# Fitting a nanobody to a bacterial recombinase domain

How does a binder grip a surface that mixes grease with charge? On this bacterial recombinase domain-containing protein, hydrophobic side chains lie beside lysines, which offer both a positive tip and a nonpolar stem.

Target sequence: MKLPYGYVLAGEEIIVHEGKADVVRSIFEYYLVGASLGKIVDMLFAKSIPSPTGNPKWTRAAVDKLLTNKKYIPIVGMKVYLDTQFEKGHRCNVDYDKAGHPRKSTRYQSSSIEME

Starting nanobody: EVQLVESGGGQVETGGSLRLSCQASGSTSSILFMAWFRQRPGKEREFVATINAPDSGTTYGSSVKGRFTISRDNAKSTVYLQMNSLKPEDTAVYYCYADSLDDESWGQGTQVTVSS

A model of the two together, with the target as the first chain:
């Protein structure tokens, strides 16, 4: 059983690693203010924040995977998580269903009240 | 893996109260957060409330904030949803949800009917 970045065991309890949780919050914040995945990678590197596997530089894929991971809801909150999924769908022209599950769309989406 | 069983649904008059319970079993120490969702007639499933395992932090959907309270009894691995000031639009099937290290789980749902 592997813990996600930002979490550690304290005995048998799963707790938040405060420093890594701040990194997670920053990644979501950068994304929501408009930064690209590549820009986020560059910002993390400039701050000397290593990837979860210990590499000096994150990959775009690792940042993208983090942004879609529901396991970060305890760290960033449900609103930030759902806003992030909405923004990702907007950038990728992806239509999200009513439970917030992504699915590919062709071009346009029913915009309205079924989205966050 | 985690199994979830909801209870406490039923029929109540407008302005009344109900308390839903969700009992978790199985690998409950791996749970990162639990939540309530609901599906109103003819609508998509929507977020109601969350409670975090690490810090017991809570978040609420805007339509229920101030009226509903999510809470947890760690000794029984049980999460509650106290629903006060119920309205006809709260009529829905309420689903318990858990996100854990290995998987995510949904309960079977419990019907809440608020009569005018």
């Amino acid at each position: 059983m592997k813990l996600p970045y930002g979490y550690v065991l304290a005995g048998e309890e799963i707790i938040v690693h405060e420093g890594k949780a701040d990194v997670v919050r920053s990644i979501f914040e950068y994304y929501l203010v408009g930064a690209s995945l590549g820009k986020i990678v560059d910002m993390l590197f400039a701050k000397s924040i290593p990837s979860p596997t210990g590499n000096p530089k994150w990959t775009r894929a690792a940042v993208d995977k983090l942004l879609t991971n529901k396991k970060y809801i305890p760290i960033v909150g449900m609103k930030v998580y759902l806003d992030t999924q909405f923004e990702k769908g907007h950038r990728c022209n992806v239509d999200y269903d009513k439970a917030g599950h992504p699915r590919k769309s062709t071009r346009y989406q029913s915009s309205s009240i079924e989205m966050e | 893996e985690v199994q979830l069983v909801e209870s406490g649904g039923g029929q109540v008059e407008t302005g009344g109260s109900l308390r839903l319970s969700c009992q978790a079993s199985g690998s409950t120490s791996s749970i990162l957060f639990m939540a309530w969702f609901r599906q109103r007639p003819g609508k998509e499933r929507e977020f109601v409330a969350t409670i975090n395992a690490p810090d017991s932090g809570t978040t609420y959907g805007s339509s229920v904030k101030g009226r509903f309270t999510i809470s947890r009894d760690n000794a029984k691995s049980t999460v509650y949803l106290q629903m006060n000031s119920l309205k006809p639009e709260d009529t829905a099937v309420y689903y318990c949800y858990a996100d854990s290290l290995d998987d995510e789980s949904w309960g079977q749902g419990t019907q809440v009917t608020v009569s005018s």

Both chains are numbered sequentially, without an antibody numbering scheme, and every mutation is in the nanobody. All structures and effects come from computation, so real binding may differ.

## L32I and F33V

In CDR1, Leu32 rests against the target's Tyr7, Ile14 and Lys71, and Phe33 against its Ile73 and Pro74. What happens when both become beta-branched?

Prediction: The modelled interface deteriorates sharply, and no reliable pose emerges. Either side chain may lack the necessary reach.

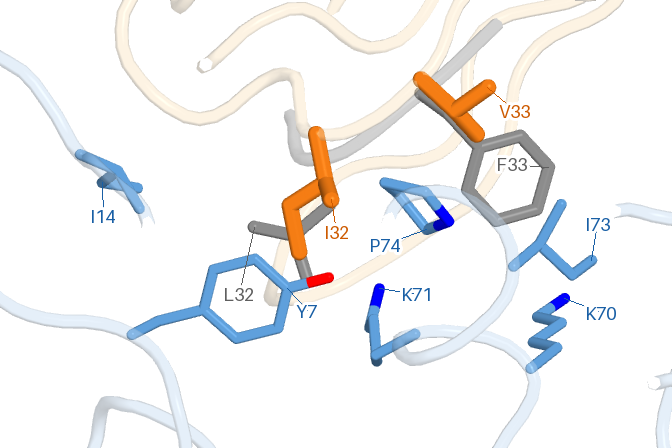
L32I and F33V near target Tyr7, Ile14, Ile73 and Pro74, with old side chains gray, new ones orange and target residues blue. Here and below, any dashes link polar atoms that lie close in one sampled model; only those that persist from model to model count as bonds in the text.

## S29R and L32F

Ser29 only grazes target Ile14. How do arginine here and phenylalanine at nearby position 32 fare?

Prediction: Predicted binding is essentially unchanged. Arg29 forms a salt bridge with target Glu12, and Phe32 adds target Pro4, but the nanobody's Leu101 loses Pro4 and Ile14. Gains and losses may cancel.

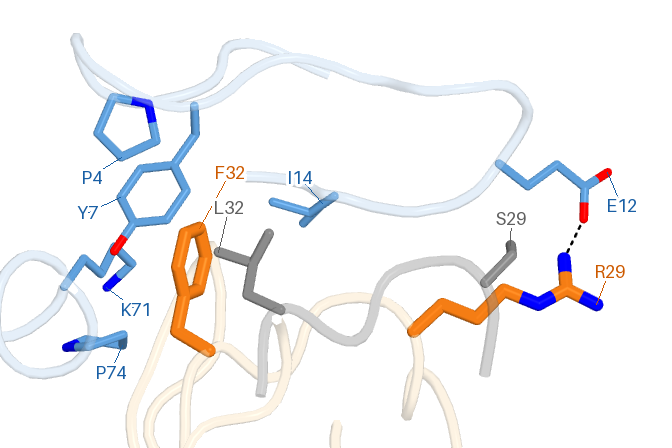
S29R and L32F with target Pro4, Tyr7, Glu12 and Ile14.

## L101M

Leu101, in CDR3, covers target Met1, Leu3, Pro4 and Ile14. Can methionine stand in?

Prediction: This candidate is a poorer predicted binder. Its placement is too uncertain for contacts to explain why.

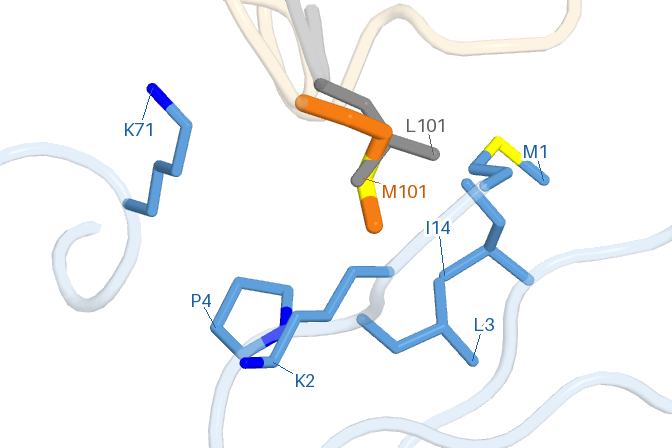
L101M with target Met1, Leu3, Pro4 and Ile14.

## D99V and L101M

Asp99 forms a salt bridge with target Lys71. What if valine replaces it, alongside methionine at 101?

Prediction: Predicted binding is improved, making this the working design. Val99 packs against target Lys70 and Lys71, while Met101 keeps leucine's partners and hydrogen-bonds to Lys71 through its backbone, as the nanobody's Ser100 did before. Since L101M alone was unfavorable, D99V makes the difference, probably by covering the lysine stems.

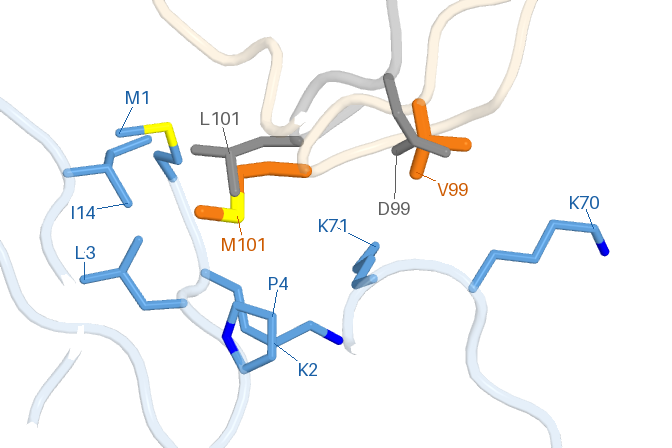
D99V and L101M with target Met1, Leu3, Lys70 and Lys71.

## S30A and S100Q

Ser30 brushes target Met1 and Ile14, and Ser100 brushes target Lys71. Do these peripheral serines matter?

Prediction: The pair is expected to hurt. Ala30 and Gln100 make the same faint contacts, which leaves the decline unexplained.

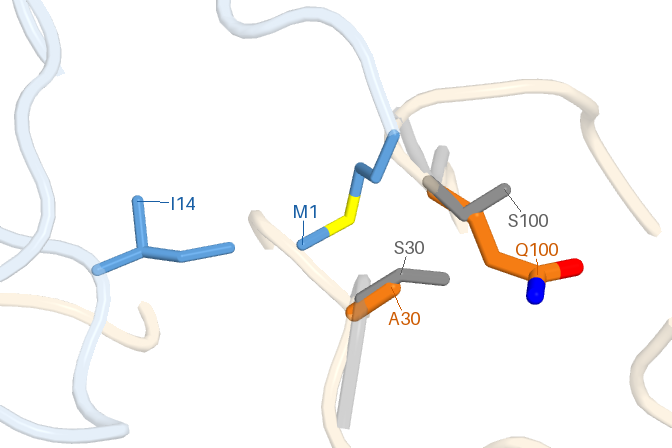
S30A and S100Q with target Met1 and Ile14.

## N52M and Y97I

Asn52, in CDR2, sits against target Pro74, while Tyr97, in CDR3, skims target Lys70. Would purely nonpolar side chains suit them?

Prediction: The candidate is a much poorer predicted binder. Met52 reaches target Ile73 as well as Pro74, but Ile97 has no stable partner. The nanobody shifts, its Leu32 leaving target Tyr7 and its Pro54 leaving target Val16. Either mutation could be responsible.

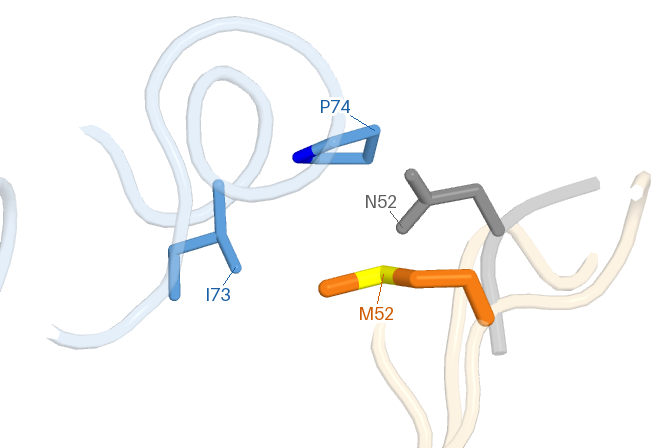
N52M with target Ile73 and Pro74.

## L32I and V99D

Leu32 touches target Tyr7, Ile14 and Lys71, and Val99 lies along both target lysines. How does isoleucine at 32 combine with a return to aspartate?

Prediction: Predicted binding is greatly reduced. Asp99 restores the Lys71 salt bridge but gives up Lys70, while Ile32 trades target Ile14 for Pro4 and Pro74. This fits a preference for valine at 99, though Ile32 may share the blame.

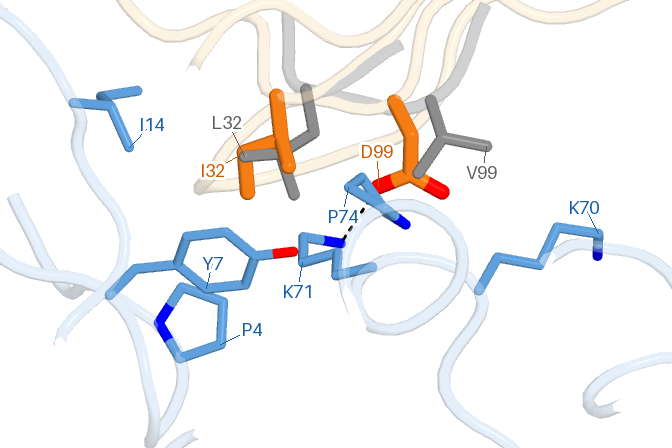
L32I and V99D with target Tyr7, Ile14, Lys70 and Lys71.

## L32W and S100Y

Is there room for large aromatics at Leu32, beside target Tyr7, and at Ser100, which scarcely meets target Lys71?

Prediction: The modelled interface deteriorates. Trp32 adds target Pro4, Pro74 and a hydrogen bond to the Lys71 backbone, while Tyr100 finds no lasting contact. The nanobody moves, losing touch with target Val16 at position 54 and Met1 at 101, so the bulk may displace other contacts.

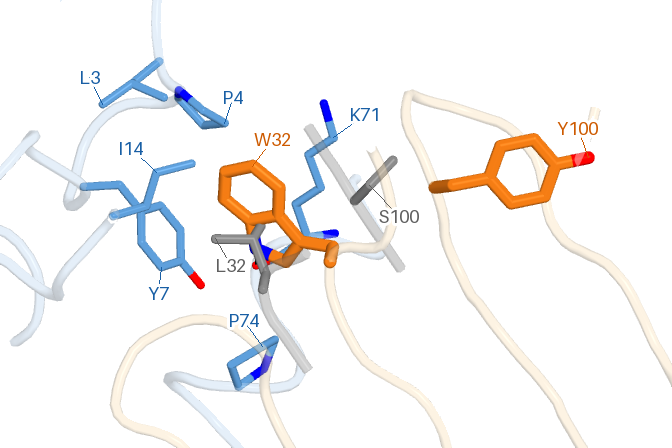
L32W and S100Y with target Pro4, Tyr7, Lys71 and Pro74.

## L32D and M101W

Leu32 and Met101 share target Ile14, and Met101 also covers its Met1, Leu3 and Pro4. Can this patch take an acid and a tryptophan?

Prediction: The combination is predicted to be strongly deleterious, with no dependable pose. Burying a carboxylate is usually costly, and tryptophan may crowd the patch.

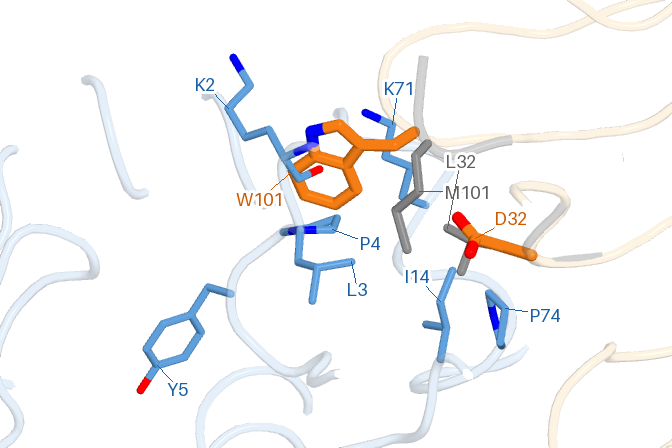
L32D and M101W laid onto the earlier pose, with target Leu3, Pro4, Ile14 and Lys71.

## S29M and D102N

Ser29 and Asp102 lie at the margins, just touching target Ile14 and Lys71 respectively. What do methionine and asparagine bring?

Prediction: The pair is predicted to be neutral and is not kept. Both new residues remain peripheral, which probably limits their influence.

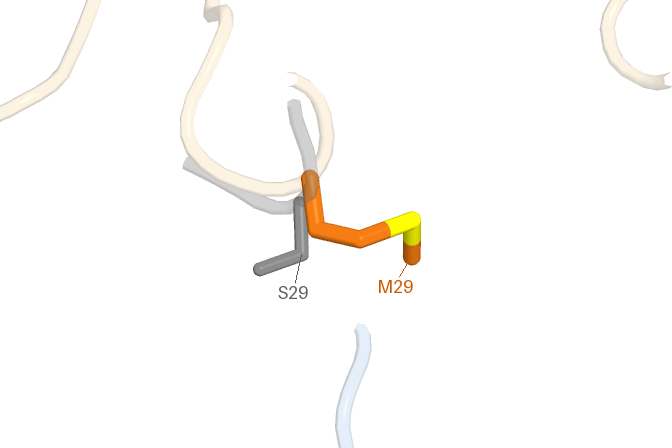
S29M, with no target residue close enough to be drawn.

## D103G and E104Q

In CDR3, Asp103 has no consistent partner, whereas Glu104 packs against target Lys70 and forms a salt bridge with it. What follows from removing both charges?

Prediction: This is a better predicted binder and becomes the working design. Gly103 makes no stable contact. Gln104 stays against Lys70, meets target Glu116 and hydrogen-bonds to the backbone of target Glu114. The nanobody's Phe37 and Tyr97 now engage target Ile113, and its Arg45 meets target Met115. Less negative charge may let the target's acidic tail approach, although neither mutation is tested alone.

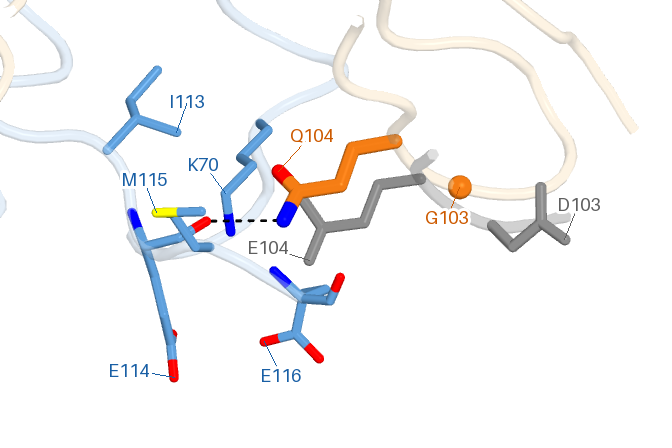
D103G and E104Q with target Lys70, Ile113, Glu114 and Glu116.

## S30L and L32A

Ser30 lightly touches target Met1 and Ile14, while Leu32 packs against Tyr7, Ile14 and Lys71. Can the hydrophobic bulk move from 32 to 30?

Prediction: Predicted binding falls steeply, and no trustworthy pose remains. Alanine plausibly leaves a gap that Leu30 cannot fill.

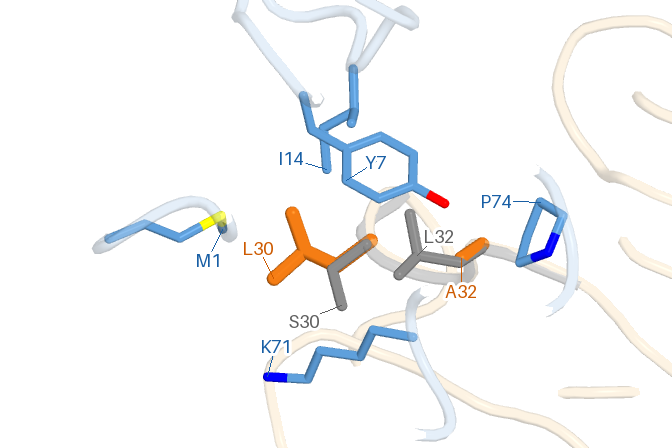
S30L and L32A laid onto the earlier pose, with target Met1, Tyr7 and Ile14.

## L32F

Leu32 still lies against target Tyr7, Ile14 and Lys71. What does phenylalanine do on its own?

Prediction: The modelled interface improves, and L32F joins the working design. Phe32 keeps those partners and adds target Pro4. The nanobody's Met101 relinquishes Pro4, Ile14 and its hydrogen bond to Lys71, so the ring seems to take over that space. The earlier neutral result included S29R and a different CDR3, either of which could explain the difference.

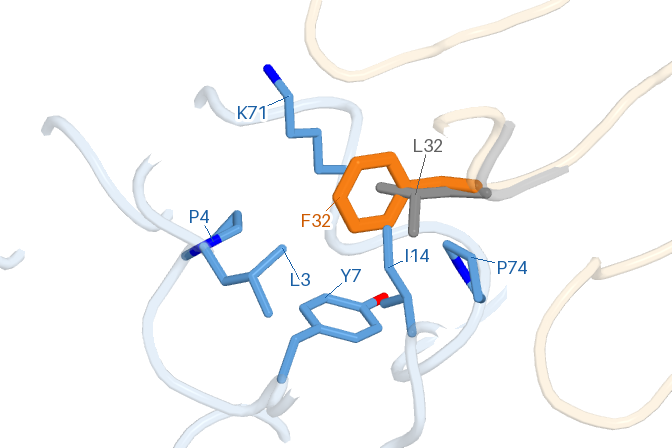
L32F with target Pro4, Tyr7, Ile14 and Lys71.

## F32W and M101P

Phe32 now spans target Pro4, Tyr7, Ile14 and Lys71, leaving Met1 and Leu3 to the nanobody's Met101. How do tryptophan and proline compare?

Prediction: They are expected to hurt badly, and the pose becomes unreliable. Tryptophan may be too large, or proline may distort CDR3.

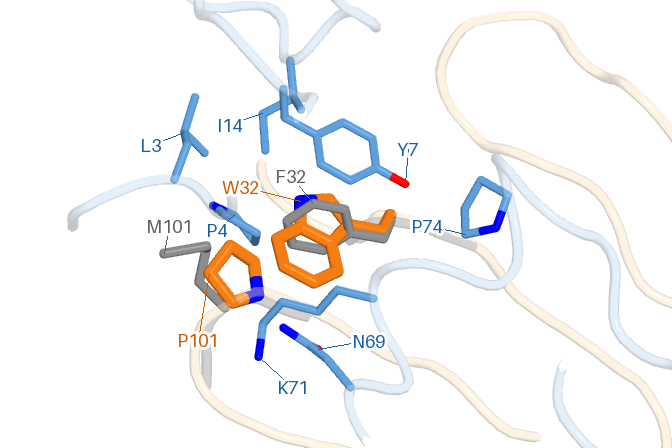
F32W and M101P laid onto the earlier pose, with target Leu3, Pro4, Tyr7 and Ile14.

## Y97L

Tyr97 leans on target Ile113. Would leucine serve there?

Prediction: Predicted binding is reduced. Leu97 hardly reaches Ile113, and the nanobody's Asn52 loses a hydrogen bond to the target's Pro74 backbone. The longer, flatter tyrosine probably supports the tail better.

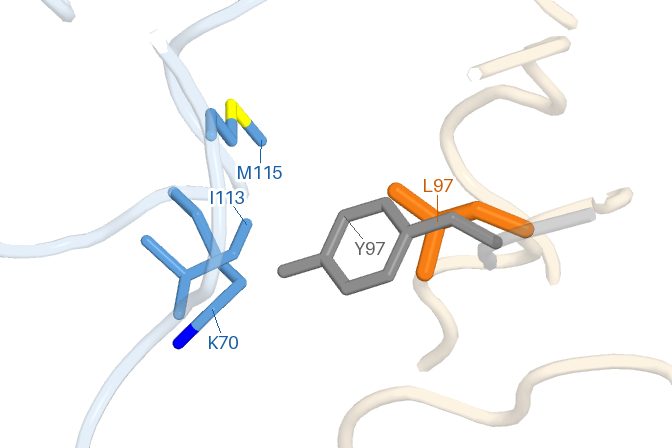
Y97L with target Lys70, Ile113 and Met115.

## F32Y and Y97W

Phe32 sits by target Tyr7 and Ile14, and Tyr97 by target Ile113. What if both aromatics grow?

Prediction: The result is a far poorer predicted binder, with no credible pose. A buried hydroxyl at 32 or excess bulk at 97 could account for it.

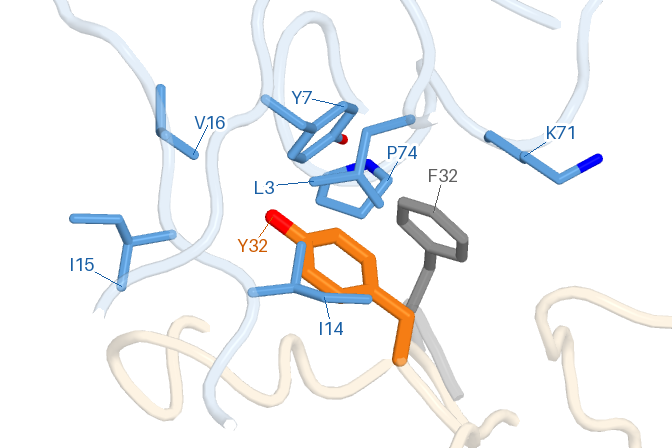
F32Y laid onto the earlier pose, with target Tyr7, Ile14, Lys71 and Pro74.

## F33I and S100P

Phe33 covers target Ile73 and Pro74, and Ser100 grazes target Lys71. Are isoleucine and proline tolerated?

Prediction: The modelled interface deteriorates markedly. Both keep their predecessors' partners, but the nanobody's Asn52 loses its hydrogen bond to Pro74 and its Val99 leaves Lys71. A smaller side chain at 33 or a stiffer CDR3 may unsettle these neighbors.

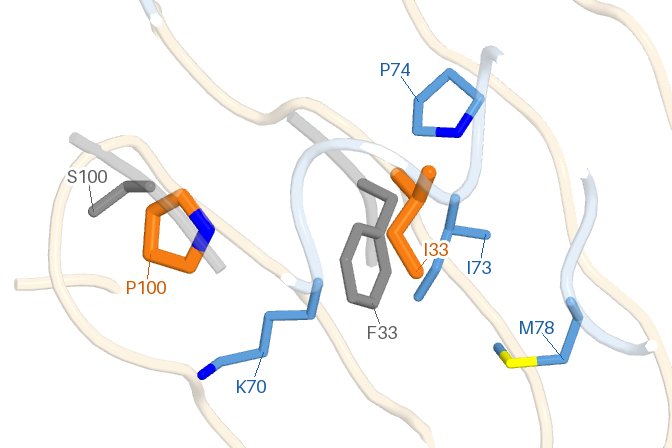
F33I and S100P with target Lys70, Ile73, Pro74 and Met78.

## What this target wants

The best design carries L32F, D99V, L101M, D103G and E104Q. It is a far better predicted binder than the starting nanobody, with a confidently modelled interface.

Final nanobody: EVQLVESGGGQVETGGSLRLSCQASGSTSSIFFMAWFRQRPGKEREFVATINAPDSGTTYGSSVKGRFTISRDNAKSTVYLQMNSLKPEDTAVYYCYAVSMDGQSWGQGTQVTVSS

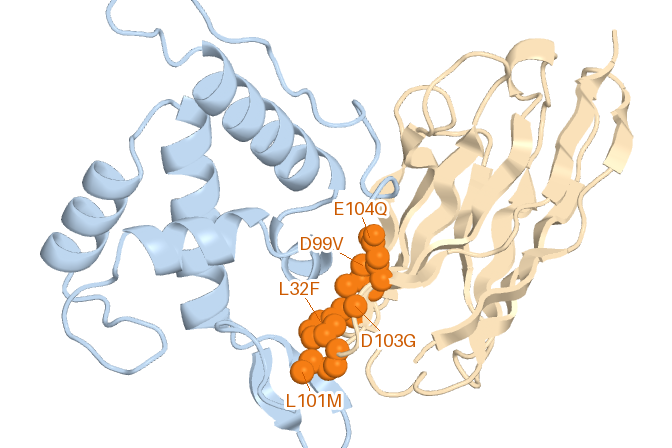
The final complex, with the target pale blue, the nanobody pale orange and side chains that differ from the start as orange spheres.

The predictions favor well-fitted hydrophobic contacts. On the nanobody, that means phenylalanine at 32 for target Pro4, Tyr7, Ile14 and Lys71, valine at 99 along the target lysines and, in that setting, methionine at 101 for target Met1 and Leu3. Phe33 covers target Ile73 and Pro74, with Asn52 bonding to the Pro74 backbone and Pro54 meeting target Val16.

They also favor the uncharged pair Gly103 and Gln104, with tyrosine at 97. Tyr97 and framework residues Phe37 and Trp106 hold target Ile113, while framework Arg45 and Phe47 meet target Met115 and Met78 respectively.

The models argue against aspartate at 99, despite its salt bridge, and leucine at 97. Small, acidic, beta-branched or larger aromatic residues at 32, smaller residues at 33, replacements for Ser100, and proline or tryptophan at 101 also look best avoided, though each was tested only alongside another mutation.